Recognition of a killifish acyl-CoA binding protein by a nanobody

A helical leucine in acyl-CoA binding domain containing 7, from Nothobranchius furzeri, offers a binder two handles: a nonpolar side chain for packing and a backbone for hydrogen bonding. The starting nanobody meets both with its CDR1 loop. All structures here are computed, and every change in binding is a prediction rather than a measurement.

Target sequence: LTETQFLMINLIIIIRIKNNKLCIFWKPTNEELLTLYGLYKQVLVGDVNTERPTVDPTGKAKWDAWQSRKGMSKDDAMATYITEANGIISKYGM

Starting nanobody: QVQLVESGGGLVQPGGSLRLSCAASGIDVRYAPMGWYRQAPGKQRELVARSIPLLPPEYADSVKGRFTISRDNDKSTVYLQMNSLKPEDTAVYYCNIDPDDPFPGPDSDSWGQGTQVTVSS

Predicted starting complex, target first:
Amino acid sequence: LTETQFLMINLIIIIRIKNNKLCIFWKPTNEELLTLYGLYKQVLVGDVNTERPTVDPTGKAKWDAWQSRKGMSKDDAMATYITEANGIISKYGM
Amino acid sequence: QVQLVESGGGLVQPGGSLRLSCAASGIDVRYAPMGWYRQAPGKQRELVARSIPLLPPEYADSVKGRFTISRDNDKSTVYLQMNSLKPEDTAVYYCNIDPDDPFPGPDSDSWGQGTQVTVSS
Repeated sequence: LTETQFLMINLIIIIRIKNNKLCIFWKPTNEELLTLYGLYKQVLVGDVNTERPTVDPTGKAKWDAWQSRKGMSKDDAMATYITEANGIISKYGM
Repeated sequence: QVQLVESGGGLVQPGGSLRLSCAASGIDVRYAPMGWYRQAPGKQRELVARSIPLLPPEYADSVKGRFTISRDNDKSTVYLQMNSLKPEDTAVYYCNIDPDDPFPGPDSDSWGQGTQVTVSS
């Protein structure tokens, strides 16, 4: 159930990001996207296992978002992702 | 650490077939958007096939009907079946199991070293 909900919500996010033409007002902030990114990396990979980038500001922000989720279980990261993504979907509409 | 090892390349005649493999470790392939890319000498790397969980695969127009992307979660391996190969398919092929696909921006920490495919008579 949680795994299926995670995949379904993640698919909705993917579609929204790739197809901005269909939802011109759906534009989550960079902070919101980084939150989803960090949780997503925690689900897929687990704890951060790379060095923090030294020269790439986007890479640094992504790494920090992932690092902030260190120690979360896969199940907790999935549940949190679902909550956060639903909040973002509600804020901007479908 | 995410590691990707491509294999299965080689020399084949036009019309031949190859199956490329991408063995992944350190990542859960069940949830990952992934793609196969290729780079011919002097050209930019281009997308060949993309698999996003729950969606049908996407293919470059030049390979539709000839190439098939698939996954084996038990083996943590992703495949590219290449049939009816043409000289134009000659390139180094790379897999990318990149958790950043849903979130725009560069993230190349999942690239492997690639496997050479050469189609020549």

Numbering is sequential along each chain, not by an antibody scheme. Each variant mutates the baseline, the best nanobody so far, and is compared with it.

Variant 1 combines Y31R, F103W and D107Y. Y31 hydrogen-bonds to target E3 amid F6, L7, V43, L44 and M78; F103 lies against target L36, Y37 and Y40; D107 bonds to target Y37 and K41. The predicted loss is large. No reliable pose emerges, but arginine plausibly suits the nonpolar surroundings of position 31 poorly.

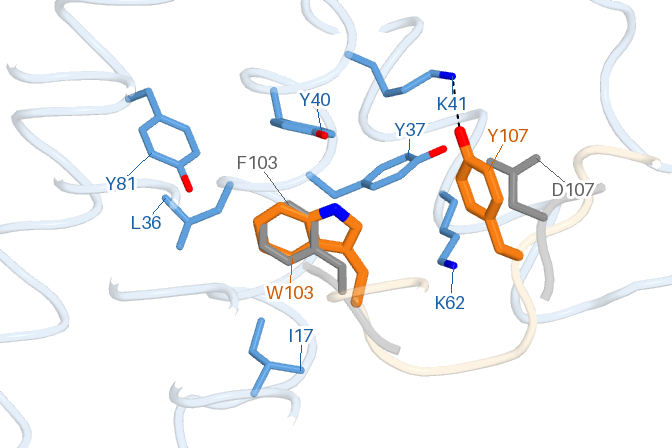
F103W and D107Y near target L36, Y37, Y40 and K41, with old side chains gray, new ones orange and target residues blue. Dashes in these pictures mark polar contacts in a single prediction; the text follows the consensus of the predictions, so the two can differ.

Variant 2 carries I27V, R50H and D107Y. I27 rests on target L44, R50 sits near the like charge of target K18, and D107 pairs with target K41. Predicted affinity decreases. The binding geometry is uncertain; lost packing or charge pairing may outweigh any relief of repulsion.

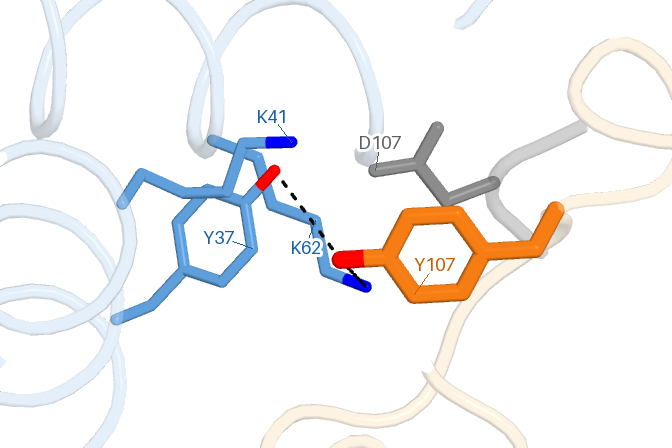
D107Y beside target Y37, K41 and K62.

Variant 3 introduces R30L and L54F. R30 forms a salt bridge with target E3, while L54 in CDR2 contacts target L7 and M8. The pair is predicted to destabilize the complex. Without a dependable model, lost charge cannot be separated from added bulk.

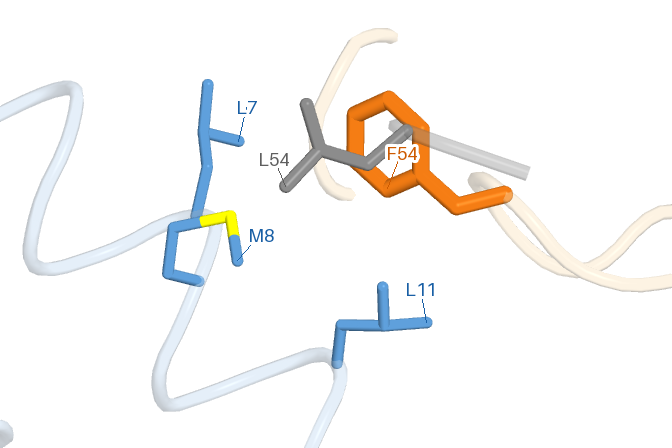
L54F beside target L7, M8 and L11.

Variant 4 pairs I27R, at the contact with target L44, with D100E, at a CDR3 position lacking a steady partner. It is predicted to be severely damaging. The pose is unresolved, though placing a charge against leucine is a plausible cost.

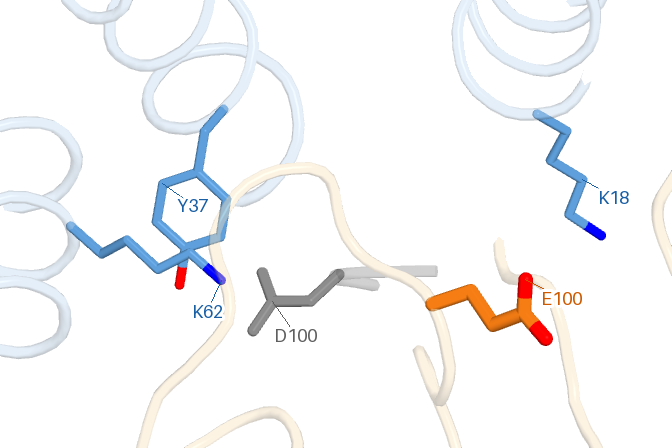
D100E, overlaid on the baseline pose, near target K18, Y37 and K62.

Variant 5 makes R30Q, Y31G and D109S. R30 and Y31 both engage target E3, whereas D109 only grazes target K41. Predicted affinity falls sharply. New contacts cannot be assigned, but glycine would leave the tyrosine's nonpolar seat empty.

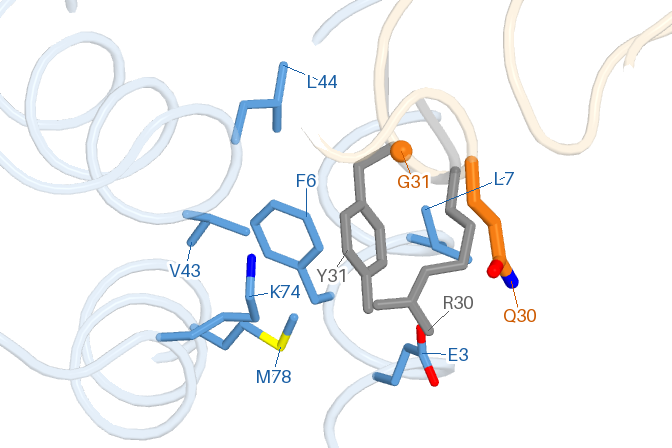
Y31G and R30Q, overlaid on the baseline pose, near target E3, F6, L7 and M78.

Variant 6 uses R30Y and Y31M, replacing the salt bridge and hydrogen bond to target E3. The result is a predicted loss, with no trustworthy pose. Methionine is nonpolar but lacks a ring and hydroxyl, so hydrophobicity alone may not suffice at position 31.

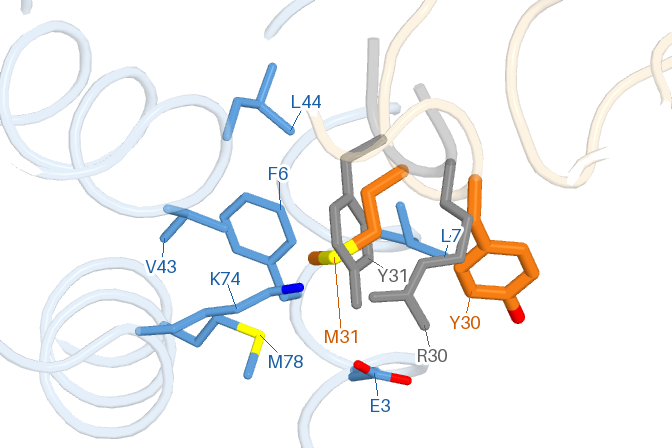
Y31M and R30Y near target E3, F6, L7 and M78.

Variant 7 contains G26A and D28N. G26 brushes target L44 and V45; D28 bonds backbone to backbone with target L44 and forms a salt bridge with K74. Predicted affinity drops. The nanobody's placement is uncertain, leaving lost charge pairing and reduced loop flexibility as possible causes.

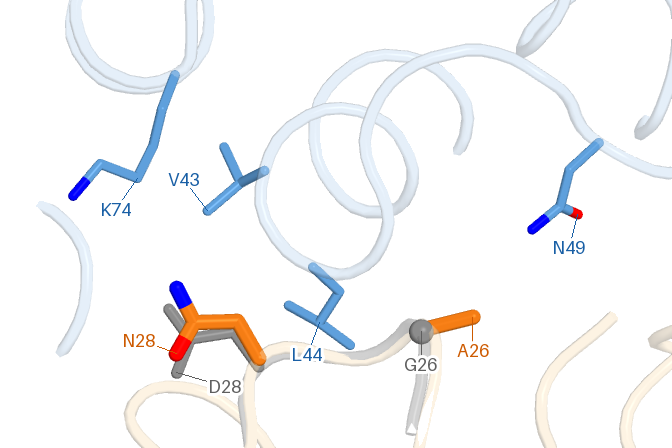
D28N and G26A near target V43, L44, N49 and K74.

Variant 8 brings together P53I, L54G and P99A. P53 contacts target L7, L54 covers target L7 and M8, and P99 has no steady partner. The set is predicted to be tolerated, with essentially no change, and is not retained. CDR2 contacts fade and D107 releases target Y37 and K41, perhaps offset by P106 meeting target G59 and S108 bonding to K41.

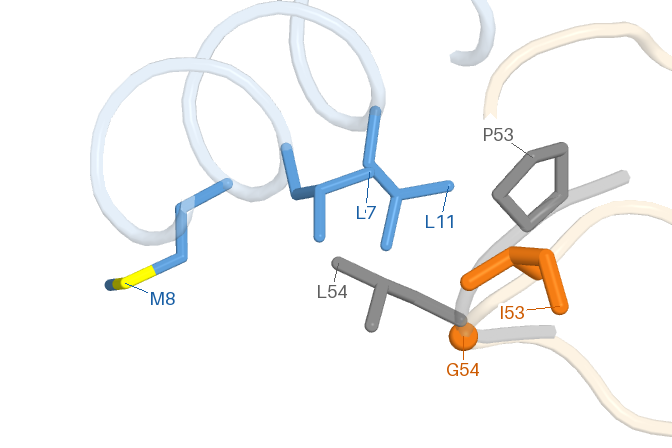
L54G and P53I beside target L7, M8 and L11.

Variant 9 carries Y31H, P99S and D107V. Y31 occupies the patch around target F6, P99 makes no lasting contact, and D107 engages target Y37 and K41. The combination is predicted to be damaging. No pose is secure, but the smaller, more polar histidine may fill the patch less well.

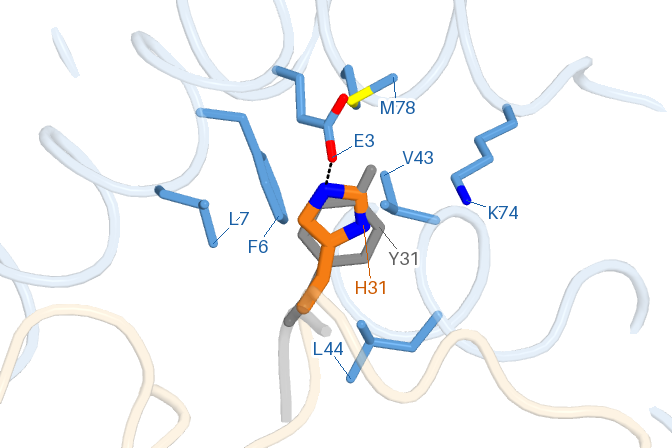
Y31H among target E3, F6, L7, V43, L44 and M78.

Variant 10 applies I27S and Y31V to two side chains that share target L44. A predicted loss follows. Both replacements are smaller and probably cover less nonpolar surface, although no reliable structure confirms this.

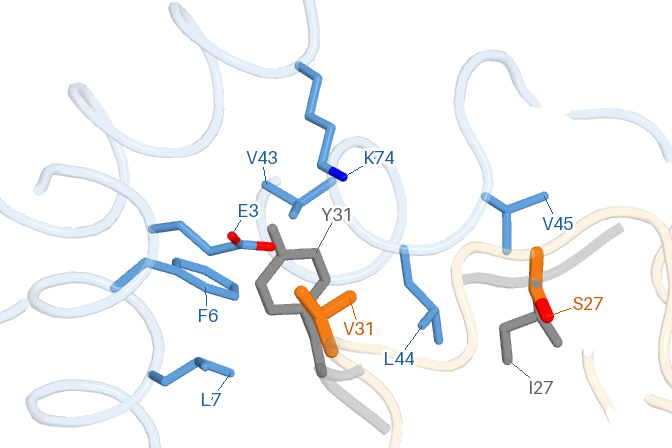
Y31V and I27S near target F6, V43, L44 and V45.

Variant 11 combines D28R, reversing the charge that pairs with target K74, and D98N, at a position without steady contact. The predicted gain is large, and this becomes the baseline. R28 keeps the backbone bond to target L44, hydrogen-bonds to the Q42 and V43 backbone, and lies against L44 and K74. Binder Y31 now bonds to K74, and D100 replaces D107 as the partner of target K41. Arginine may suit the exposed carbonyls near this helix end, though D98N could also contribute.

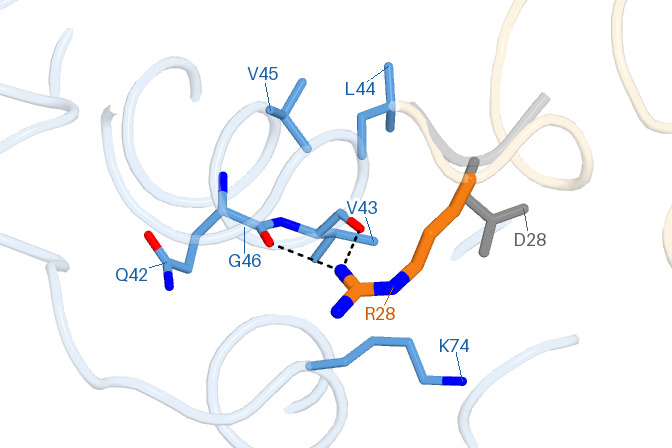
D28R beside target Q42, V43, L44 and K74.

Variant 12 introduces G26F, R28Y and D100Y. G26 skims target V45, R28 bonds to the target backbone, and D100 engages target Y37, K41 and K62. Predicted affinity decreases. The pose shifts: F26 makes only glancing contact, Y28 lacks the bonds to target Q42 and V43, and Y100 moves to target I14 and I17. Aromatic packing apparently cannot replace these polar interactions.

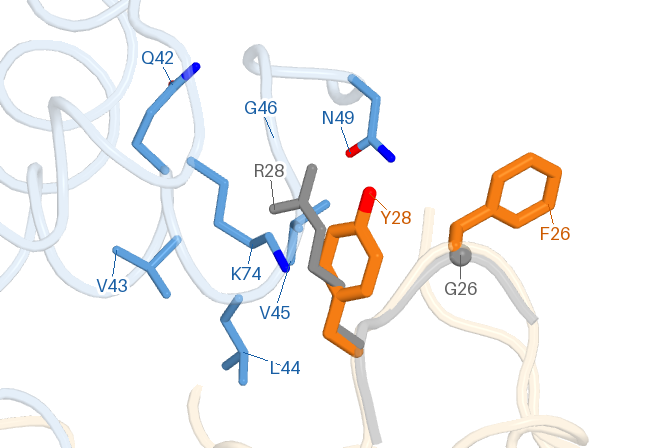
R28Y and G26F near target Q42, V43, L44, V45 and N49.

Variant 13 makes R28D, L54G and G105S. R28 holds the target's Q42 and V43 backbone, L54 contacts target L7 and M8, and G105 grazes target T58 and K62. The set is predicted to destabilize the complex greatly. D28 regains its salt bridge to target K74 but lacks arginine's extra hydrogen bonds, Y31 leaves K74, and CDR2 packing thins. Since L54G is tolerated within variant 8, the reversal at 28 is the likeliest cause.

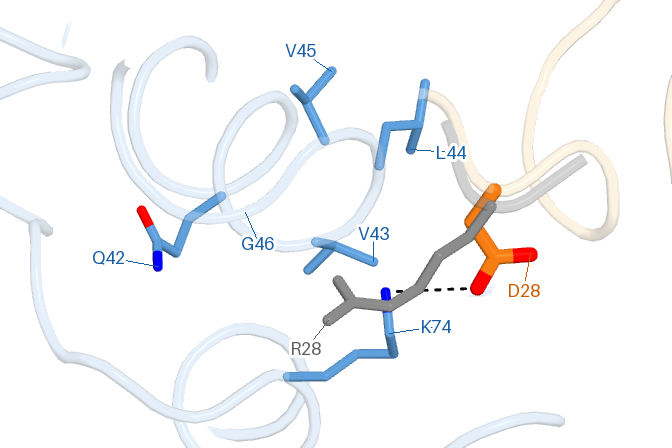
R28D beside target Q42, V43, L44 and K74.

Variant 14 carries L54Y, D100N and P104L. L54 lies on target L7 and M8, D100 pairs with target K41 and K62, and the P104 backbone bonds to K62. The outcome is a predicted loss. Y54 adds target T4 and L104 reaches target L33 and L34, but N100 moves to target K18. Losing the aspartate's salt bridges may outweigh the new packing.

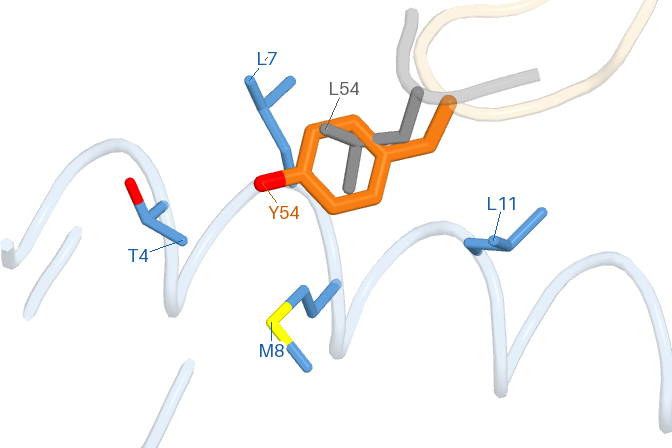
L54Y beside target T4, L7, M8 and L11.

Variant 15 joins V29I, P99S and D101G. V29 has no steady partner, P99 rests on target K41, and D101 pairs with target K18 and bonds through its backbone to Y40. Predicted affinity increases, and all three mutations enter the baseline. S99 hydrogen-bonds to K41 through both backbone and side chain, G101 only brushes Y40, and I29 stays off the interface. The serine bonds may help, but P99S also occurs in the unfavorable variant 9, so context probably matters.

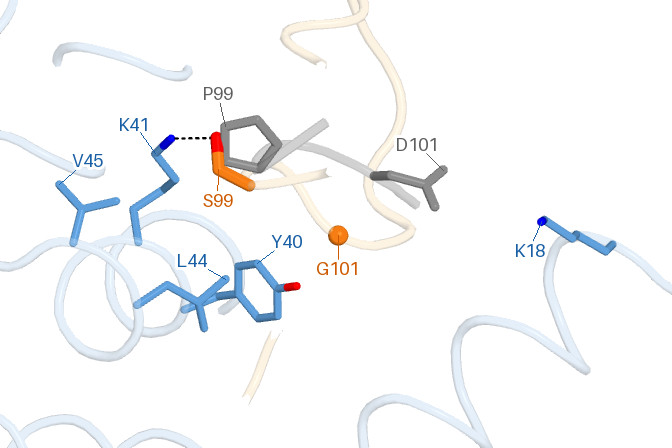
P99S and D101G near target K18, Y40 and K41.

Variant 16 contains R30N, L55D and P106R. R30 now only skims target E3 and L7, L55 contacts target L11, and P106 sits on target T58. The changes are predicted to be damaging. All three new residues touch the target only lightly, and F103 loses target I13 and Y81. Charged groups probably substitute poorly for the two nonpolar contacts.

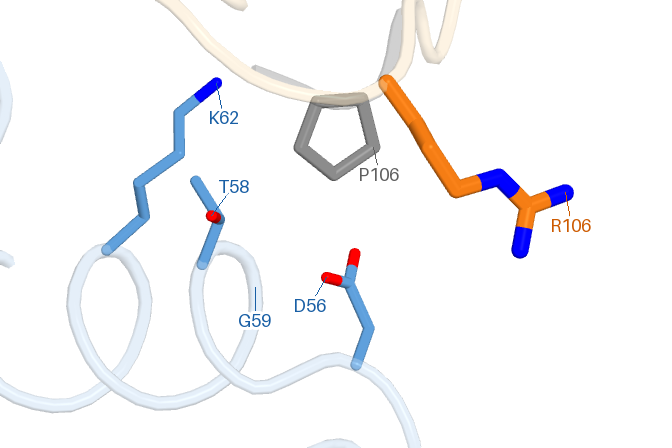
P106R near target D56, T58, G59 and K62.

Variant 17 pairs I27W with P104S. I27 covers target L44 and V45, while P104 contacts target L33 and bonds through its backbone to K62. Predicted affinity declines. W27 keeps the same partners, but S104 disengages, and hydrogen bonds from S99 to target K41 and from D100 to target Y37 disappear. Proline may help hold CDR3 in shape, although the bulky tryptophan could share responsibility.

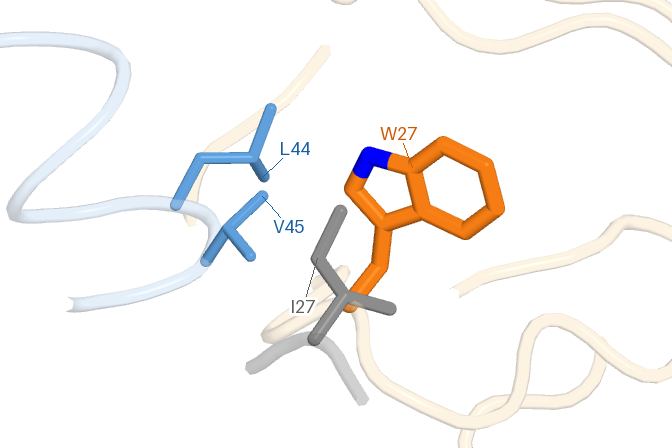
I27W beside target L44 and V45.

The best design overall is variant 15, carrying D28R, V29I, D98N, P99S and D101G. It shows a large predicted gain over the start and a confidently modelled interface.

Final nanobody: QVQLVESGGGLVQPGGSLRLSCAASGIRIRYAPMGWYRQAPGKQRELVARSIPLLPPEYADSVKGRFTISRDNDKSTVYLQMNSLKPEDTAVYYCNINSDGPFPGPDSDSWGQGTQVTVSS

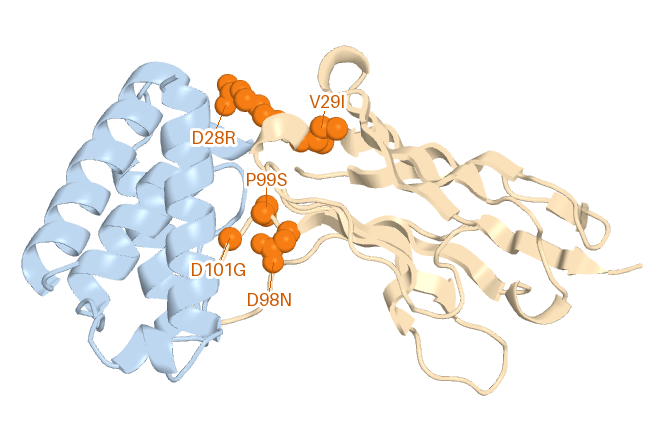
The final complex, with the target pale blue, the nanobody pale orange and side chains that differ from the start as orange spheres.

The predictions favor a CDR1 built around target L44: isoleucine at 27 for packing, arginine at 28 to donate hydrogen bonds to the target backbone, and tyrosine at 31 to cover the nonpolar patch while bonding to target E3 and K74. In CDR3 they favor serine at 99 and aspartate at 100 facing target K41, phenylalanine at 103 against target L36, Y37 and Y40, and prolines at 102, 104 and 106 for further packing. Nonpolar CDR2 residues cover target L7, M8 and L11, with some apparent latitude at binder positions 53 and 54.

Changes to avoid include replacing the binder's Y31 or R28, removing the charge at 100, and adding charge at 27, 55 or 106. Every variant changes several residues, so these preferences remain inferences from combinations.